Researcher: What is the target, and where does the binder sit on it?

Modeller: It is a Crp/Fnr family transcriptional regulator from Enterobacteriaceae. The site is mostly helical, with an adjoining loop, and mixes hydrophobic and charged side chains. All structures and binding changes here come from computation on predicted interfaces, not from measurement.

Researcher: The target sequence is: MSSANQPFRGSPYAQEFISHLQPYCTTYRTGRGEQFDLQVNGQGMCYLLLEGTIAIYRRSDNMMLSTALSPALFGLANLTDIYFDDYFKTVTPCQIGVLTARRVEEIIKEKALWGLLSKQLMFVYNRLYHNVMPQGTPTAYEMIRQQLIKLMEEEVDYRHSVTAETY

Our starting minibinder, 80 residues long, is: MSKKEEIEAFMRFLFKLLEAAGDIEELKEFMDEVVKEIEEYYKDNKDSEDFKILKFLAKSFKKDPEKFLKKLLKRAEELQ

Predicted starting complex, target first:
Amino acid sequence: MSSANQPFRGSPYAQEFISHLQPYCTTYRTGRGEQFDLQVNGQGMCYLLLEGTIAIYRRSDNMMLSTALSPALFGLANLTDIYFDDYFKTVTPCQIGVLTARRVEEIIKEKALWGLLSKQLMFVYNRLYHNVMPQGTPTAYEMIRQQLIKLMEEEVDYRHSVTAETY
Amino acid sequence: MSKKEEIEAFMRFLFKLLEAAGDIEELKEFMDEVVKEIEEYYKDNKDSEDFKILKFLAKSFKKDPEKFLKKLLKRAEELQ
């Protein structure tokens, strides 16, 4: 089962991210039932949920993954080079800010916001560890470890490639 | 050491590594201090997979913190 029964609410760090991003975004007021894609014309998008509630869907089978309450920030996974094609629909009227992920990364670099990003990551992992997956599940700890092991395996290939090319 | 203590230590060190990685311009020696703390904690258990994971992360963040923060962001999104 997924974590679909836990509505997502942004952390204080997500709210701080929004304050940095909001002056640069295009803002839309929406009704209910409007759809927003995380990939548009080959570009990864990031969205600021400023007011209202959305439901997030997986594109492959249109399964609702979760709901989210304002304020919240979506699409940060698009800062990676991995294709991510989920979408969301508004559940209420919403106010939504829109940026490309490329623009978000530029702002993070310009304002030196990598520390805020790492605080947001700590909040997510802490919530997973303590509040979403209590002792009876195997577990947030094991899931986190397995993701980190995958990262290690990927970087063995990266290190061999970099070593051969640069030094 | 109980399993609970083992898990808590891993999560604590992961959080310290993330904190150090996020403040790369100001506190690079802070990462070295975190690495020393990890090495002391695992000094009698250097074969621990948790220790190997934490050492890999520390090395990766020292080399390219922006890249690895983005990679962890992807991994965190997959857990949600």

The first round changes Glu49 to Met, Phe51 to Tyr, Lys55 to Glu and Lys59 to Ala, all in binder helix 3. What happens?

Modeller: Predicted affinity is higher, and this becomes the incumbent, the design that further mutations build on. Position 49 trades a salt bridge with target Arg145 for packing against that arginine and target Ile149, while binder Phe10 loses touch with the arginine. The other mutated positions make no lasting contact. With everything changed together, no single mutation earns the credit.

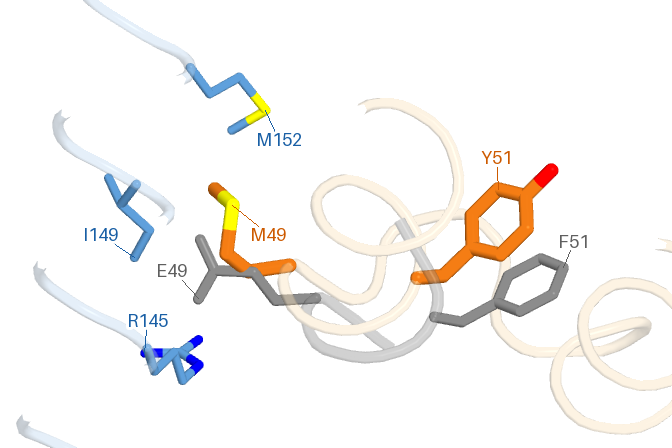
Glu49 to Met and Phe51 to Tyr, with target Arg145, Ile149 and Met152; old side chains are gray, new ones orange and target residues blue. Each close-up shows one of several predicted models, with close polar atoms joined by dashes; the discussion ignores those that don't recur across predictions.

Researcher: What about Phe61 to Tyr, also in helix 3?

Modeller: Computed binding goes down sharply. Phe61 has no stable contact with the target, yet the variant cannot be placed reliably. Contacts don't explain this; perhaps the added hydroxyl disturbs the binder's own packing.

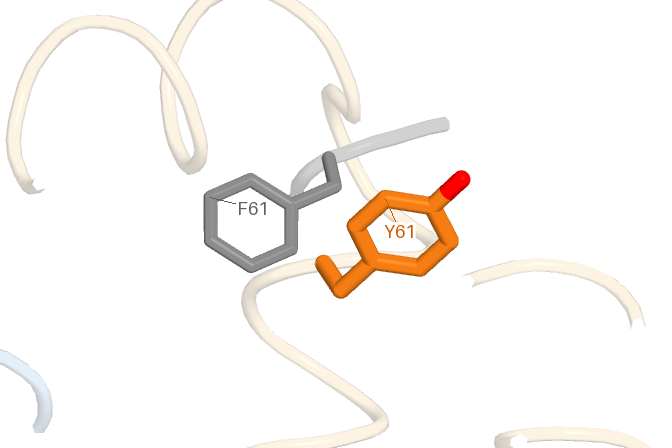
Phe61 to Tyr, overlaid on the earlier design's pose.

Researcher: And returning Met49 to Glu?

Modeller: Predicted affinity is essentially unchanged, so the incumbent keeps Met49. Glutamate restores the salt bridge with target Arg145 and still touches target Ile149. Either side chain seems to suit, which suggests methionine alone does not account for the first round's gain.

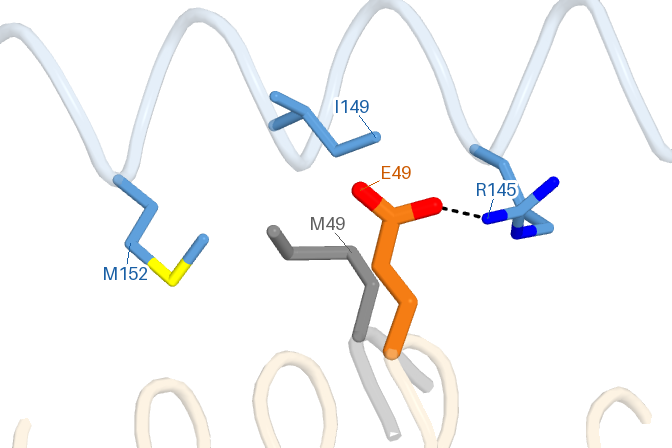
Met49 to Glu, with target Arg145, Ile149 and Met152.

Researcher: In helix 4, how do Leu72 to Phe, Leu73 to Arg, Lys74 to Leu and Leu79 to Phe fare together?

Modeller: The variant underperforms badly in silico and has no dependable pose. The incumbent's leucines cover a largely hydrophobic surface, including target Leu117, Leu121, Tyr125 and Ile144. A buried charge or bulky rings could disrupt that fit, but the effects cannot be separated.

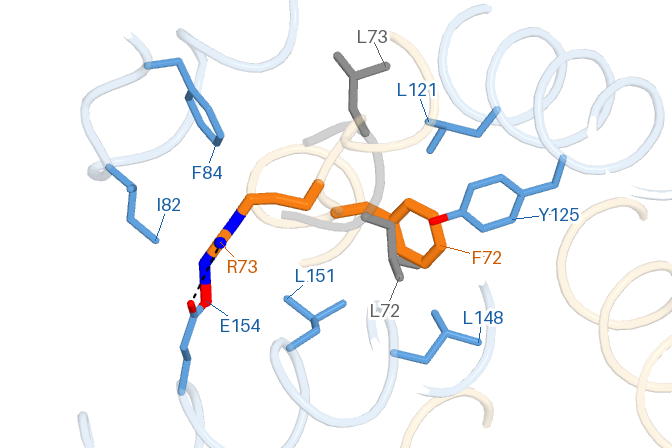
Leu73 to Arg and Leu72 to Phe, with target Leu121, Tyr125 and Leu151.

Researcher: What does Glu66 to Asp do, in the same helix?

Modeller: It is predicted to bind more weakly. Both acids rest against target Trp114, but only glutamate hydrogen-bonds to it. Aspartate is one carbon shorter and probably lacks the reach.

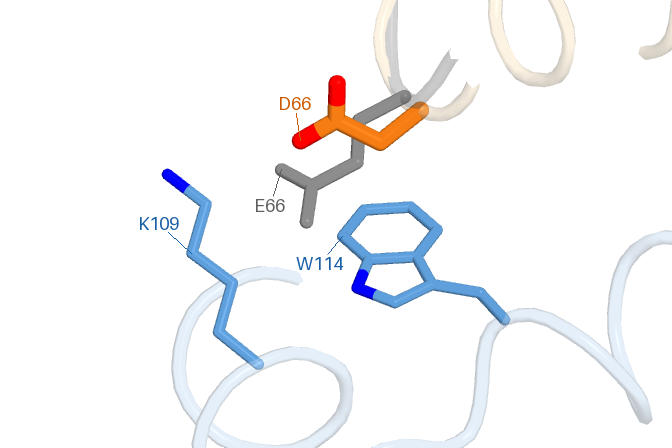
Glu66 to Asp, with target Lys109 and Trp114.

Researcher: Suppose helix 4 takes Glu66 to Trp, Leu69 to Ile, Leu73 to Trp and Glu77 to Ile.

Modeller: Predicted affinity is far lower, and no convincing complex emerges. The original residues lie against target Ala77, Trp114, Leu117, Leu121 and their neighbours. The large tryptophans may crowd that surface, though this round cannot judge any mutation individually.

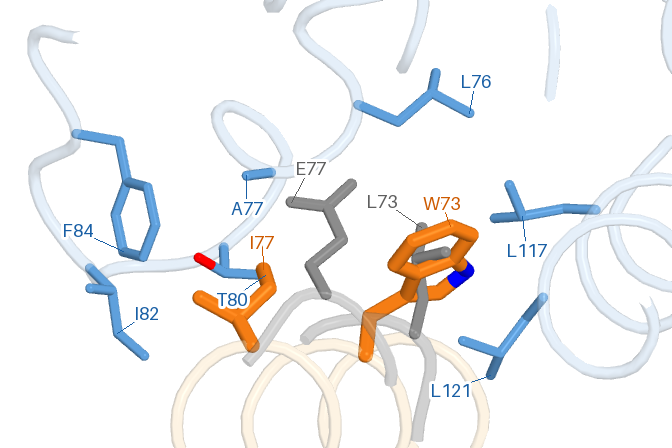
Leu73 to Trp and Glu77 to Ile, with target Leu76, Ala77, Leu117 and Leu121.

Researcher: And Lys71 to His, midway along that helix?

Modeller: Computed binding goes down. Histidine keeps the contact with target Leu151 but loses the salt bridge to target Glu155. Being shorter and mostly uncharged, it is probably a poorer partner for that acid.

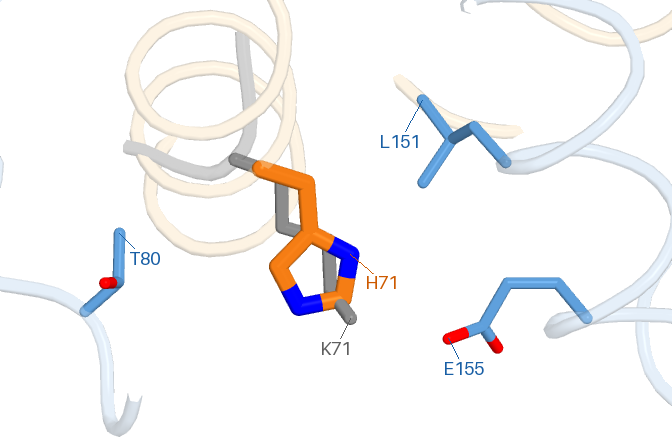
Lys71 to His, with target Thr80, Leu151 and Glu155.

Researcher: How about Leu69 to Ile by itself?

Modeller: This is predicted to bind much more tightly and becomes the incumbent. Isoleucine retains target Trp114 and Ser118 and also reaches target Leu117. Nearby, binder Lys67 gains a salt bridge to target Glu155, binder Leu72 meets target Tyr125, and binder Leu73 meets target Leu79, although binder Leu57 leaves target Leu148. Branching closer to the backbone may seat the whole of helix 4 better. The earlier group of mutations concealed this benefit.

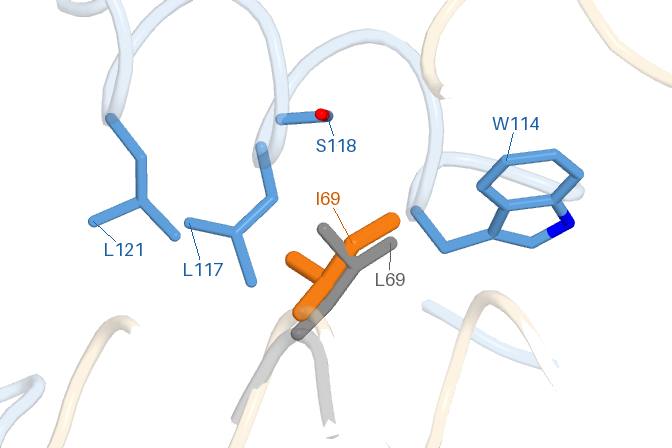
Leu69 to Ile, with target Trp114, Leu117, Ser118 and Leu121.

Researcher: What follows from Glu78 to Leu, near the end of helix 4?

Modeller: It outperforms the incumbent in silico and is carried forward. Glutamate touches target Ile82; leucine keeps that contact and adds target Gln147. A nonpolar side chain plausibly suits the neighbouring isoleucine better than a charge does.

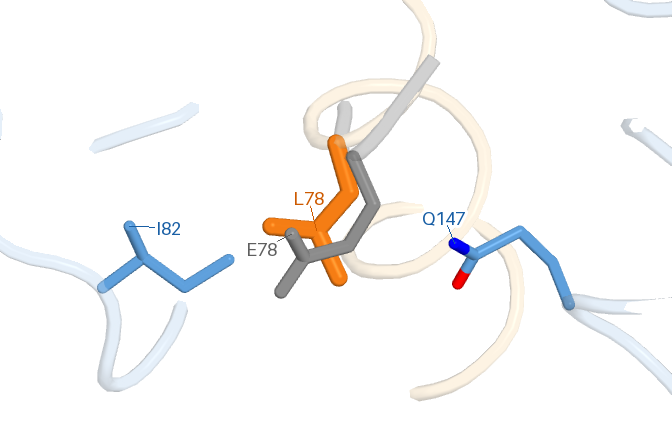
Glu78 to Leu, with target Ile82 and Gln147.

Researcher: How does Phe61 to Tyr behave on this incumbent?

Modeller: Predicted affinity is again far lower, with no trustworthy placement. Phe61 still makes no persistent target contact, so an effect on the binder's fold remains a possibility the interface cannot confirm.

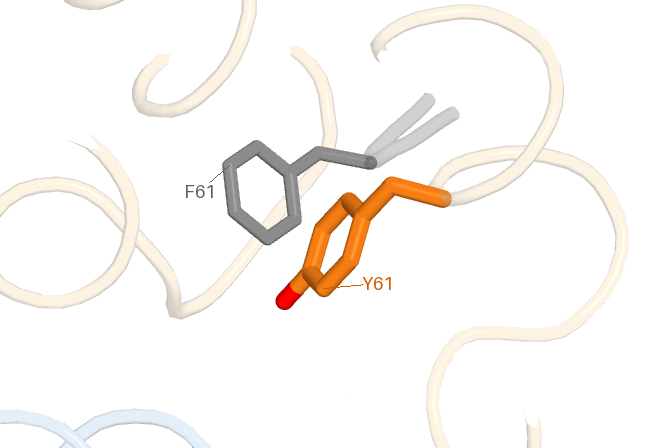
Phe61 to Tyr, with no target residue near enough to draw.

Researcher: Over in helix 1, what about Gly22 to Asn?

Modeller: Computed binding drops steeply. Glycine only grazes target Gly115, Ser118 and Lys119. Asparagine presses against target Gly115, and binder Asp23 loses its salt bridge to target Lys119. The helices may approach too closely here to accommodate that side chain.

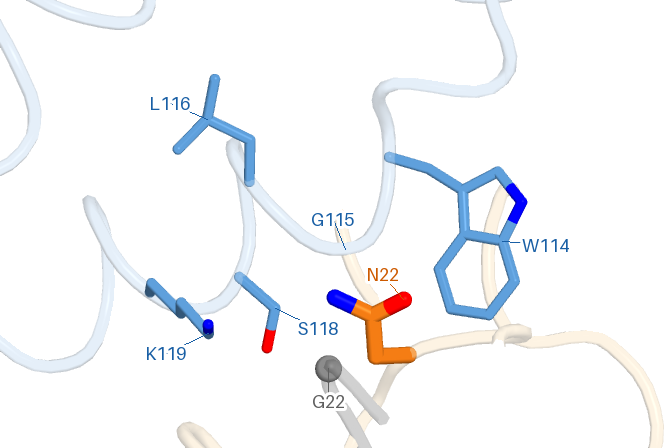
Gly22 to Asn, with target Gly115, Ser118 and Lys119.

Researcher: And nearby Ile24 to Leu?

Modeller: Predicted affinity holds about level, and Ile24 stays. Neither side chain consistently engages the target in this comparison, which may be why the swap matters little.

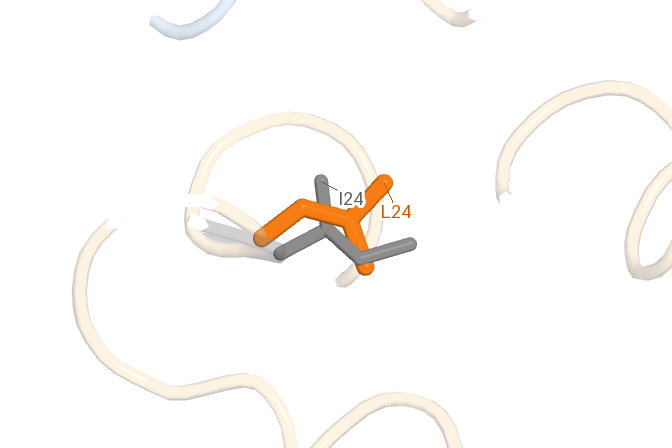
Ile24 to Leu, with no target residue within drawing range.

Researcher: Back in helix 4, what does Leu72 to Tyr give?

Modeller: It is predicted to bind far more weakly, and its pose is uncertain. Leu72 nestles against target Tyr125 and Leu151, and its backbone hydrogen-bonds to that tyrosine. A larger ring with a polar tip probably does not fit there.

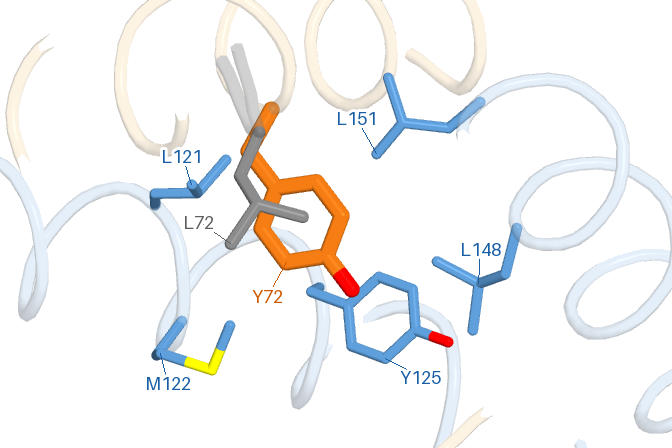
Leu72 to Tyr, with target Leu121, Tyr125, Leu148 and Leu151.

Researcher: What if we revert Ile69 to Leu?

Modeller: Computed binding goes down a long way. The contact with target Leu117 disappears, as do binder Leu72's hydrogen bond to target Tyr125 and binder Asp23's salt bridge to target Lys119. Since leucine and isoleucine are isomers, this points to shape over size.

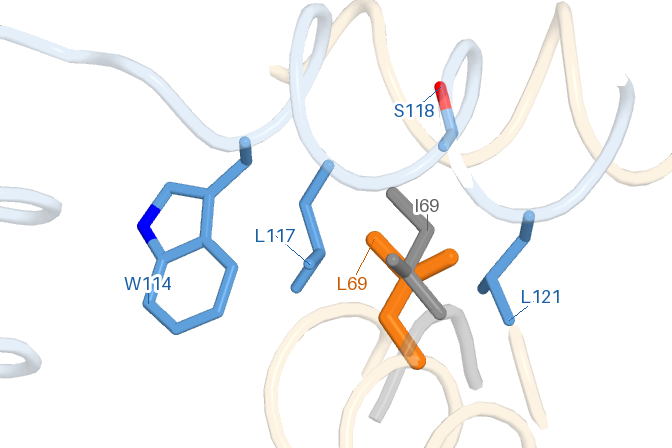
Ile69 to Leu, with target Trp114, Leu117, Ser118 and Leu121.

Researcher: And Ile7 to Phe, early in helix 1?

Modeller: That underperforms by a wide margin in silico. Isoleucine spans target Tyr129 and Tyr141, whereas phenylalanine keeps only the latter. The flat ring apparently fits this spot less well, and a new contact between binder Met11 and target Ile144 does not compensate.

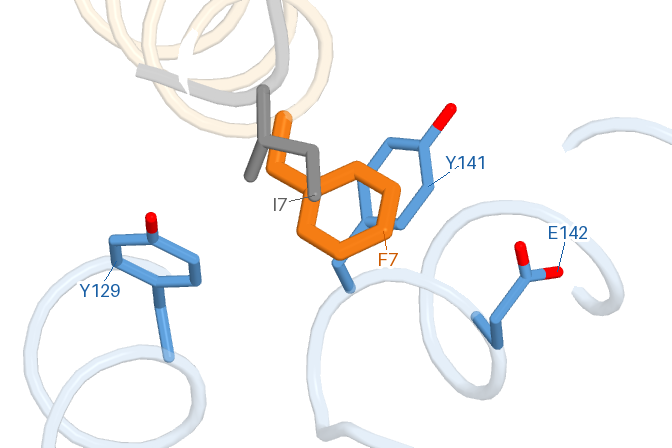
Ile7 to Phe, with target Tyr129, Tyr141 and Glu142.

Researcher: This round combines Asn45 to Arg in a loop, Met49 to Glu and Phe56 to Glu in helix 3, and Leu78 to Lys in helix 4. How does it compare?

Modeller: Predicted affinity is much lower, with no credible binding arrangement. In the incumbent, Phe56 lies against target Leu151, Met152 and Glu155, so glutamate there could sacrifice hydrophobic packing and repel the acid. Lysine at 78 also puts a charge beside target Ile82. Asn45 has no regular contact and Met49 to Glu is neutral in its earlier round, but the blame cannot be assigned firmly.

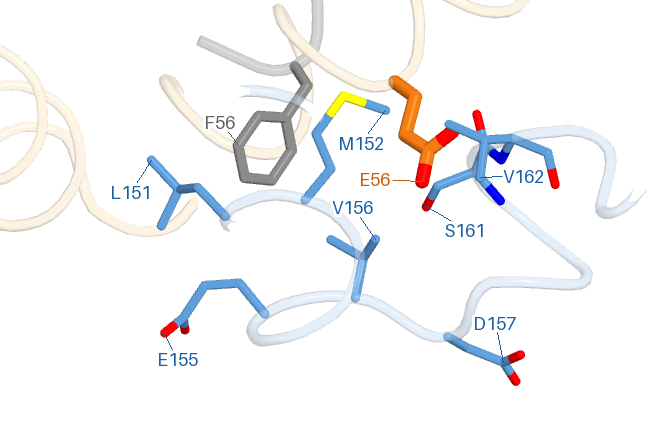
Phe56 to Glu, overlaid on the earlier design's pose, with target Leu151, Met152 and Glu155.

Researcher: What happens with Ile69 to Tyr?

Modeller: The variant is predicted to bind much more weakly. Like leucine, tyrosine touches target Trp114 and Ser118 but misses target Leu117. The salt bridges from binder Asp23 and Lys67 go too. Extra bulk seems no substitute for isoleucine's shape.

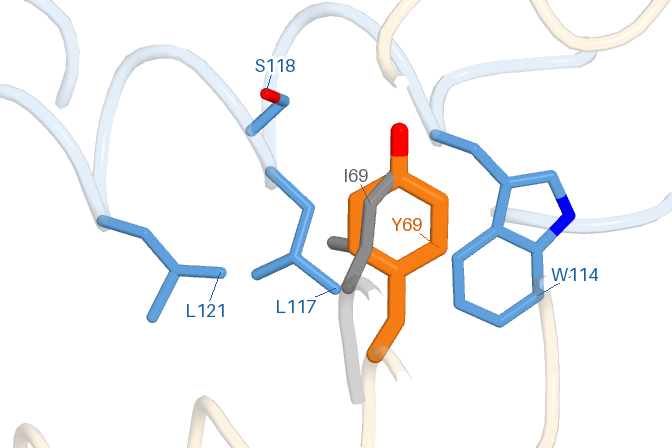
Ile69 to Tyr, with target Trp114, Leu117, Ser118 and Leu121.

Researcher: And Lys74 to Arg, further along helix 4?

Modeller: Computed binding goes down, so lysine stays. Both contact Thr80 and Ile82 in the target's loop, but arginine loses the salt bridge to target Asp81. The charge is the same, so its placement is the likely difference.

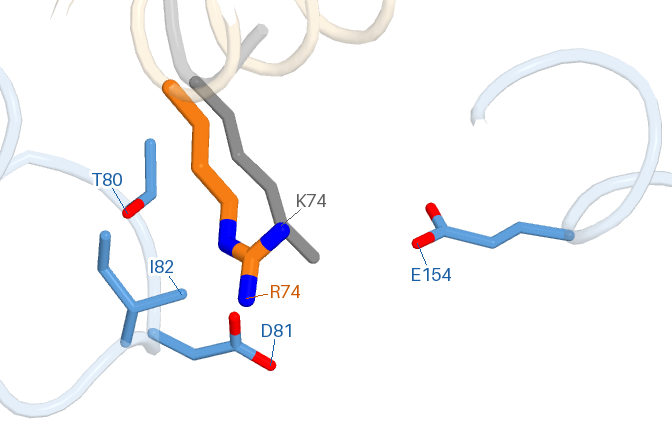
Lys74 to Arg, with target Thr80, Asp81 and Ile82.

Researcher: Which design comes out best overall?

Modeller: The one carrying Glu49 to Met, Phe51 to Tyr, Lys55 to Glu, Lys59 to Ala, Leu69 to Ile and Glu78 to Leu. Its predicted affinity is far higher than the starting design's, and its interface is modelled with confidence.

Its sequence is: MSKKEEIEAFMRFLFKLLEAAGDIEELKEFMDEVVKEIEEYYKDNKDSMDYKILEFLAASFKKDPEKFIKKLLKRAELLQ

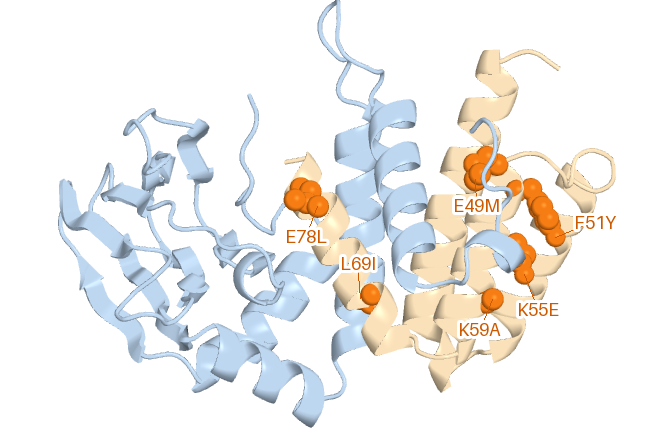
The final complex, with the target pale blue, the binder pale orange and side chains that differ from the start as orange spheres.

Researcher: So what does this target want from a binder?

Modeller: The predictions favor closely fitted aliphatic side chains on helix 4. The clearest case is isoleucine at 69, against target Trp114, Leu117 and Ser118. They also favor leucine at 72 against target Tyr125 and Leu151, and at 78 beside target Ile82 and Gln147. Binder Leu73, Leu79 and, on helix 3, Phe56 extend the hydrophobic face, though none is tested alone. Helix 1 does better with isoleucine at 7, against the target's tyrosines, and glycine at 22.

Among polar contacts, they favor binder Glu66 by target Trp114, and lysines at 71 and 74 for target Glu155 and Asp81 respectively. Position 49 accepts methionine or glutamate. The predictions argue against the aromatic replacements at 7, 69 and 72, asparagine at 22 and tyrosine at 61, and against assuming that a similar side chain will fit the same way.